The target, a ribosomal protein eL8/eL30/eS12/Gadd45 domain-containing protein from Eubacteriales: MAGTVLNMIGLARRARQVESGDAAVRSAVGRNKVRLIILAEDAAERTRKAFELVAGDAGIPLISYGSKINLGRILNKPSRSVVAIIDDNFARAIVMAMEKGGGKA

The starting binder, a 118-residue nanobody: QVQLVESGGGLVQPGGSLRLSCVDSRSMLSLFIPNWYRQAPGKERELVAALTPAGKTKYADSVKGRFTISRDNAKNTVYLQMRDLKPEDTAVYYCNLRSVGSDVETPWGQGTQVTVSS

Backbone model:
Amino acid sequence: MAGTVLNMIGLARRARQVESGDAAVRSAVGRNKVRLIILAEDAAERTRKAFELVAGDAGIPLISYGSKINLGRILNKPSRSVVAIIDDNFARAIVMAMEKGGGKA
Amino acid sequence: QVQLVESGGGLVQPGGSLRLSCVDSRSMLSLFIPNWYRQAPGKERELVAALTPAGKTKYADSVKGRFTISRDNAKNTVYLQMRDLKPEDTAVYYCNLRSVGSDVETPWGQGTQVTVSS
């Protein structure tokens, strides 16, 4: 089931249940809309530390998955370090795929 | 800011039972790995039990067969059912939530004291 996480992100995008990029994700967290944060594995250290702190304090699960280029591509956008999933069902599907597959991009 | 609240501790005789609870209405419990830890005086905090989103469990050897971790996602509550309690189970018990696929955890709460003595 390689790429199952990526497929679920793509489905969430088509359902308009995704925010991406630093500012949009922070805004969505502030509005309590975020159900899962996805950080690119190649995100800059500063970005990673910032969102790890945000996620822990807000009680939002955070996974490290994929690359900035791959996340951008599946979202039909330039490279993206951070993606937020807004919907419970997509977030659950992604987390379950991470647990089953071990989280490889 | 998330702060998990542990409860259900108390004083109990050896062989007794307690059920600990951990709640936070803001967290998405079903997407995390709930953990119970304990810390006895003068000792390091140790993992007691964990429960994955898929329902897999892990227990410290010292509590296997006596403790059961569970959760009620509708109530945003994690439980630790403790049976056949022993004096060595005396500790402050803490819960936290850990993400799948990262090292991110929620902050520690105040904990709940469990004391097992005759």
């Amino acid at each position: 089931m390689a790429g199952t996480v990526l497929n679920m992100i793509g489905l969430a995008r088509r359902a308009r249940q995704v925010e991406s990029g630093d500012a949009a994700v922070r805004s969505a967290v502030g509005r309590n809309k975020v159900r899962l944060i996805i950080l690119a594995e190649d995100a800059a250290e500063r970005t990673r530390k910032a969102f790890e702190l945000v996620a822990g304090d807000a009680g939002i699960p955070l996974i490290s998955y994929g690359s900035k280029i791959n996340l951008g591509r599946i979202l039909n956008k330039p490279s993206r370090s951070v993606v937020a999933i807004i919907d419970d069902n997509f977030a659950r599907a992604i987390v379950m795929a991470m647990e089953k597959g071990g989280g490889k991009a | 800011q998330v702060q998990l609240v542990e409860s259900g501790g108390g004083l109990v005789q050896p062989g007794g039972s307690l059920r600990l609870s951990c709640v936070d209405s803001r967290s998405m419990l079903s997407l995390f790995i709930p953990n119970w830890y304990r810390q006895a005086p003068g000792k390091e905090r140790e993992l007691v039990a964990a429960l994955t989103p898929a329902g897999k469990t892990k227990y410290a050897d010292s509590v296997k067969g006596r403790f059961t971790i569970s959760r009620d996602n509708a109530k945003n509550t994690v439980y630790l059912q403790m049976r056949d309690l022993k004096p060595e189970d005396t500790a402050v018990y803490y819960c936290n939530l850990r993400s799948v696929g990262s090292d991110v955890e929620t902050p520690w709460g105040q904990g709940t004291q469990v004391t097992v003595s005759s």

The site spans the target's helix around E52 to A58, the loop and strand from G59 to I63, nearby R35, and a helical face carrying R92, V95, M96, E99 and K100. Numbering is sequential along each chain and follows no antibody scheme. All structures and effects on binding here are computational predictions, not measurements. Each mutant is built on the best design so far and compared with it, and only improvements carry forward.

The S102P mutant shows reduced predicted binding. In CDR3, S102 hydrogen-bonds to the backbone of target L62. Proline cannot donate that bond and sits against target I63 and S64 instead. Binder G101 also loses its backbone bond to target S64, suggesting a disturbed loop.

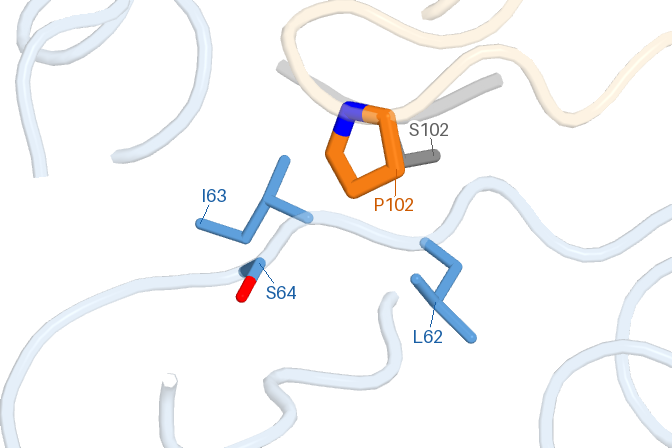
S102P with target L62, I63 and S64, showing the old side chain in gray, the new one in orange and target residues in blue. Only one of the repeated predictions is pictured each time, with dashes for its possible hydrogen bonds; the description keeps to bonds found in a majority of the models.

If the binder takes on F32W+A54E, its engagement is expected to suffer. In CDR1, tryptophan covers the same target stretch as phenylalanine, G59 to P61. In CDR2, E54 reaches target M96 and K100 but brings a negative charge close to E99. Repulsion is plausible, though neither substitution is isolated.

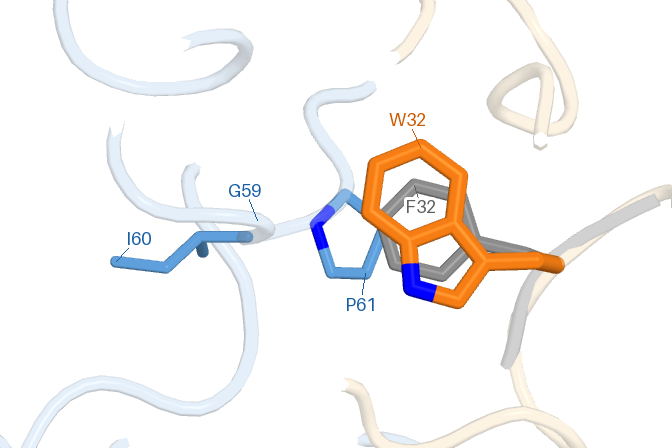
F32W with target G59, I60 and P61.

For S27Q+F32M+V100L+S102W, predicted binding is down. M32 retains only P61 of that target stretch, and W102 loses its hold on target L62, while L100 keeps valine's partners. A new bond from the Q27 backbone to target R35 apparently fails to compensate.

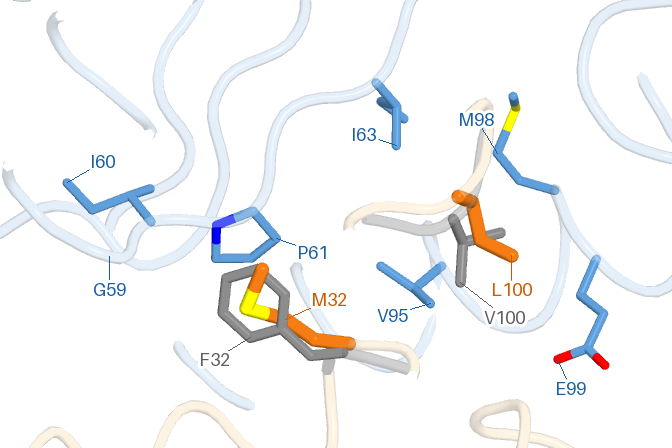
V100L and F32M with target G59 to P61, V95, M98 and E99.

The V104T mutant shows essentially unchanged predicted binding. This CDR3 valine rests against target E52 and L62, whereas the more polar threonine only grazes E52. Those valine contacts seem to contribute little.

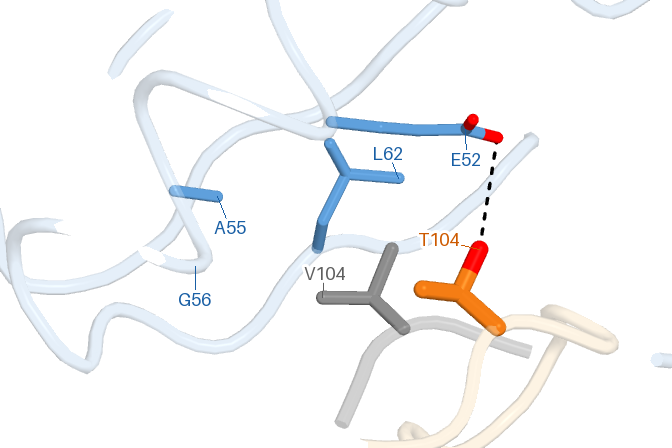
V104T with target E52, A55, G56 and L62.

With S30D+T52R, engagement is expected to hold about steady. Hydrogen bonds become salt bridges, from D30 to target R92 and from R52 to target E99. The charges match, but the binder's A54 backbone loses its bond to E99, which may offset any benefit.

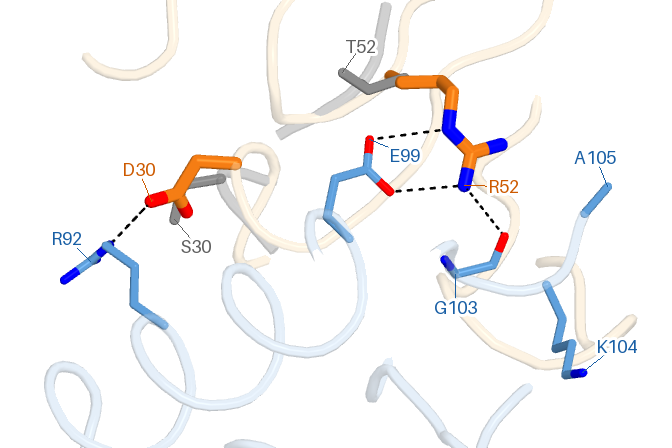
T52R and S30D with target R92, E99 and G103.

The prediction for F32Y+V100P+D103T+V104T is that binding is down. Y32 bonds to the backbone of target I60, but P100 gives up target M98 and E99, and binder V2 and G101 lose backbone bonds. Position 103 has no stable contact either way. Since V104T alone is neutral, the other substitutions are likelier causes.

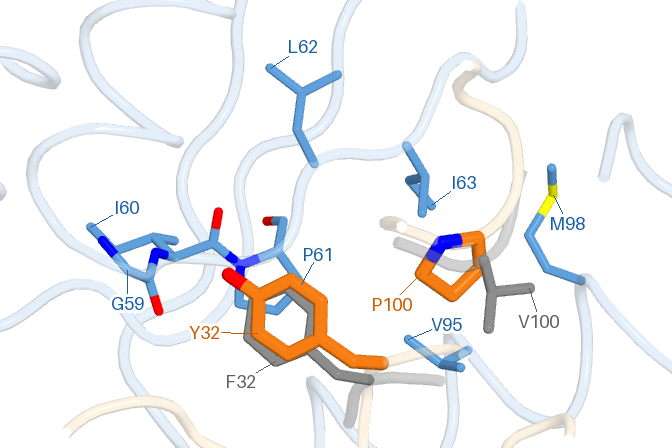
V100P and F32Y with target I60, P61, I63, V95 and M98.

The A54R mutant shows improved predicted binding. Alanine touches only target E99. Arginine keeps the backbone bond to that residue, extends along target M96 and K100, and hydrogen-bonds to the M96 backbone. Its reach, and perhaps its charge near E99, seem to outweigh having positive K100 close by. This becomes the best design so far.

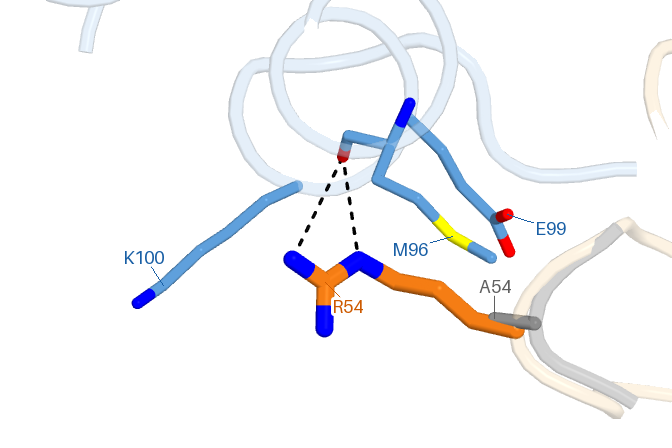
A54R with target M96, E99 and K100.

If the binder now takes on S30D, modelled engagement stays about the same. The hydrogen bond to target R92 again becomes a salt bridge, whose attraction may be cancelled by the cost of stripping water from the charges.

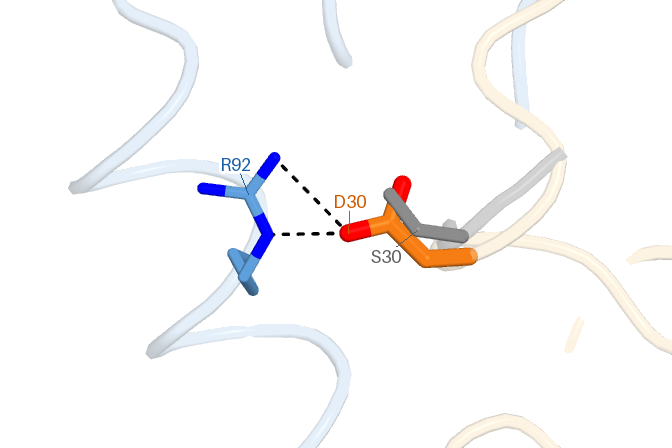
S30D with target R92.

For F32Y+T52F, predicted binding is sharply down. Y32 bonds to the backbone of target G59 but lies against only P61. F52 still touches target E99, yet lacks threonine's hydroxyl to bond with it. Crowding a carboxylate with a nonpolar ring could be costly, as could the reduced loop coverage.

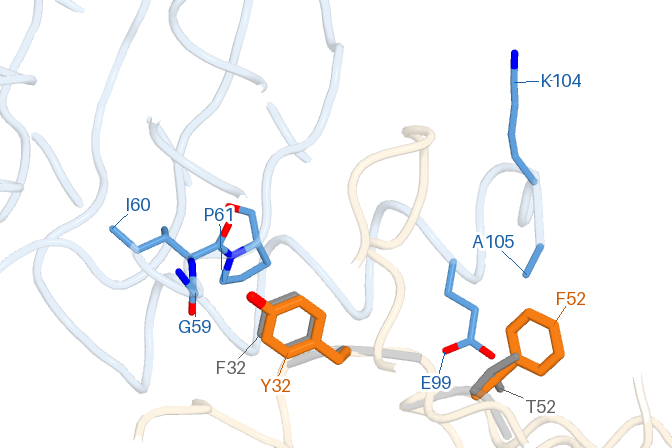
F32Y and T52F with target G59 to P61 and E99.

The M28L+R54A+V104I+E105P mutant shows weaker computed binding. L28 adds a backbone bond to target G59, but A54 surrenders target M96 and K100, undoing the earlier gain. In CDR3, P105 makes no lasting contact, and both I104 and S102 lose target L62, which may add to the cost.

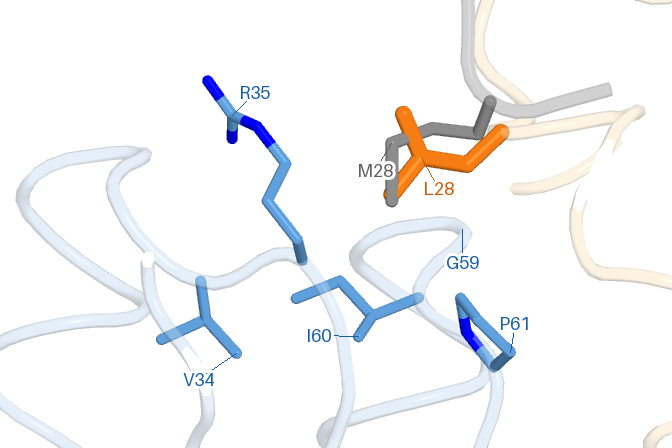
M28L with target R35 and G59 to P61.

With S30D+P34T, engagement is expected to improve. D30 forms its salt bridge with target R92, but S30D alone is neutral on this same background, which points to P34T or the pairing. CDR1 position 34 has no stable target contact before or after, so the contacts don't explain the gain. Both substitutions carry forward.

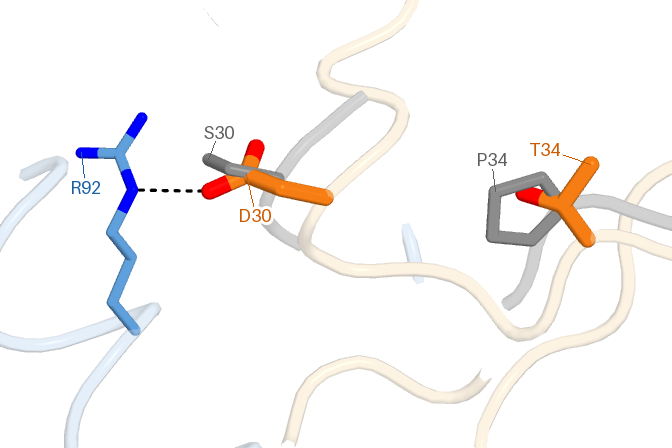
S30D and P34T with target R92.

Here is the prediction for R26L+F32I+S99T+G101S: binding is far down. L26 meets target G59, T99 preserves the bond to target L62, and S101 adds one to target S64. The visible loss is that I32 no longer covers target G59 and I60, which hardly explains so large a drop.

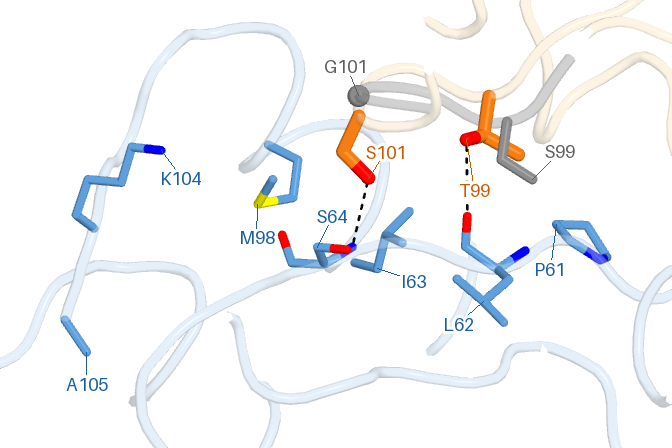
S99T and G101S with target L62, I63 and S64.

The M28W+L31W+T52R+R54D mutant shows greatly reduced predicted binding. The binder cannot be placed reliably, so its new contacts are unknown. Bulky rings replace side chains that touched target R35, P61 and R92, and an acid replaces the arginine beside target E99. Crowding and repulsion are both guesses.

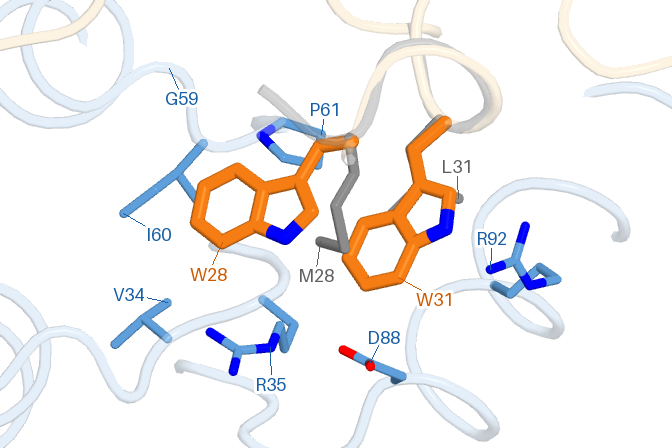
L31W and M28W with target R35, P61 and R92.

If the binder takes on D30R, engagement is predicted to be preserved. Arginine trades the salt bridge with target R92 for one with target D88, while staying near R92's like charge. Having both partners available may be why this position accepts either charge. D30 stays.

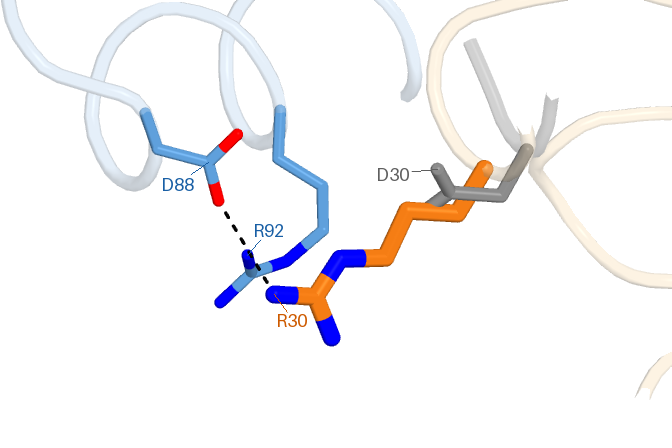
D30R with target D88 and R92.

For S27N+R54K+V100F+G101N, computed binding is down. N27 and N101 gain hydrogen bonds with target R92 and S64 respectively, and F100 reaches target G103. However, K54 loses target K100 and F32 loses target G59. No single cause can be picked out.

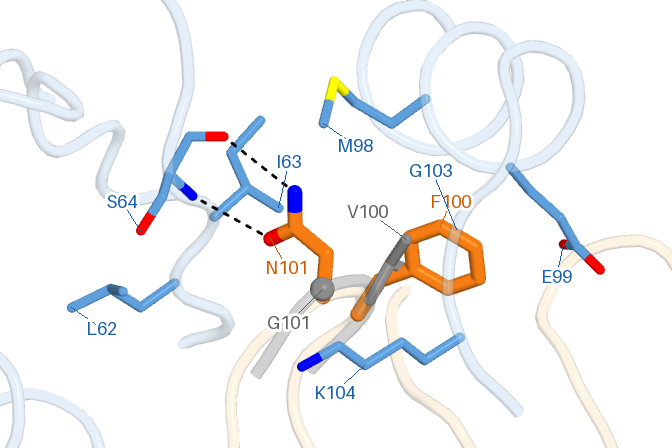
V100F and G101N with target S64, M98, E99 and G103.

The R26K+L31R+R54L+S102T mutant shows improved predicted binding. Where R26 only brushed target D57, K26 bonds to target N32 and the A58 backbone. R31 keeps leucine's contacts with target P61 and R92, adds A91 and V95, and forms a salt bridge with D88. L54 retains target M96, E99 and K100 without putting a positive charge beside K100, while T102 remains marginal. Better charge matching may help, but the credit belongs to the set, and all four carry forward.

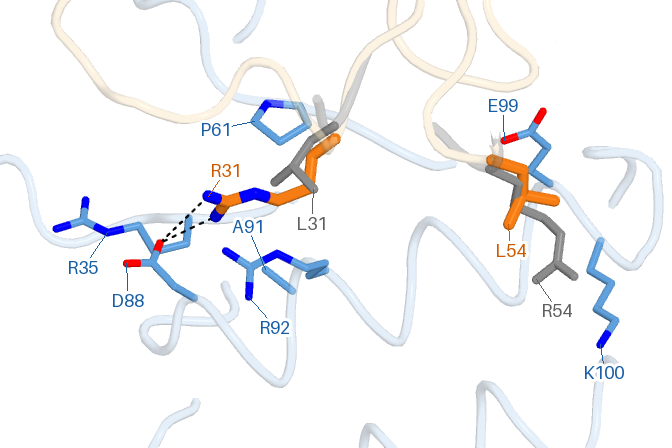
L31R and R54L with target P61, D88, R92, E99 and K100.

With K26R+R31L+F32G+L54A, engagement is expected to stay about level. L31 loses the salt bridge to target D88, G32 leaves the target loop uncovered, and A54 loses target K100. New bonds from the backbones of binder R26 and S27 to target R35 may compensate, but the contacts don't really explain this tolerance. The mutant is not kept.

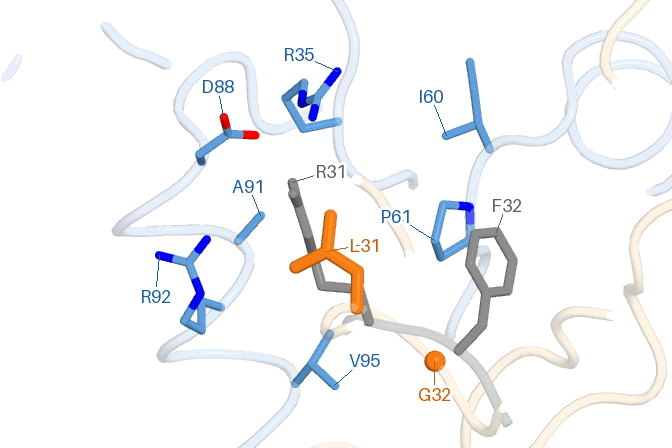
R31L and F32G with target I60, P61, D88 and R92.

The best design overall is R26K+S30D+L31R+P34T+A54L+S102T, predicted to bind far better than the start, with a confidently modelled interface: QVQLVESGGGLVQPGGSLRLSCVDSKSMLDRFITNWYRQAPGKERELVAALTPLGKTKYADSVKGRFTISRDNAKNTVYLQMRDLKPEDTAVYYCNLRSVGTDVETPWGQGTQVTVSS

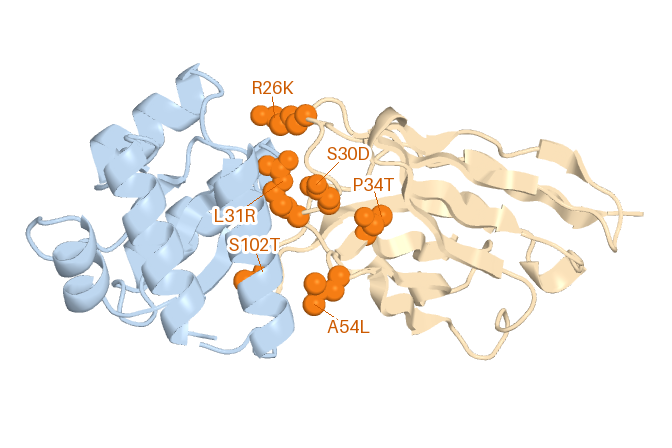
The whole final complex, with the target pale blue, the binder pale orange and side chains that differ from the start as orange spheres.

The predictions favor a binder whose CDR1 spans the target's G59 to P61 loop and D88/R92 patch, whose CDR2 meets target M96, E99 and K100, and whose CDR3 bonds to the target's L62 backbone through S99. The clearest evidence is at binder position 54, where arginine's longer reach helps on its own and leucine covers the same residues. Beside it, T52 supplies a hydroxyl for target E99. Binder K26, R31 and T34 are favored in combination, while position 30 accepts serine, aspartate or arginine, and 104 accepts valine or threonine.

The predictions disfavor proline at binder position 102 and, with less certainty because other substitutions come along, acids at 54, phenylalanine at 52 and tryptophan at 28, 31 or 102. Phenylalanine is the safest choice at 32: every mutant with tryptophan, methionine, tyrosine or isoleucine there fares worse, although the one with glycine suggests the ring is not indispensable.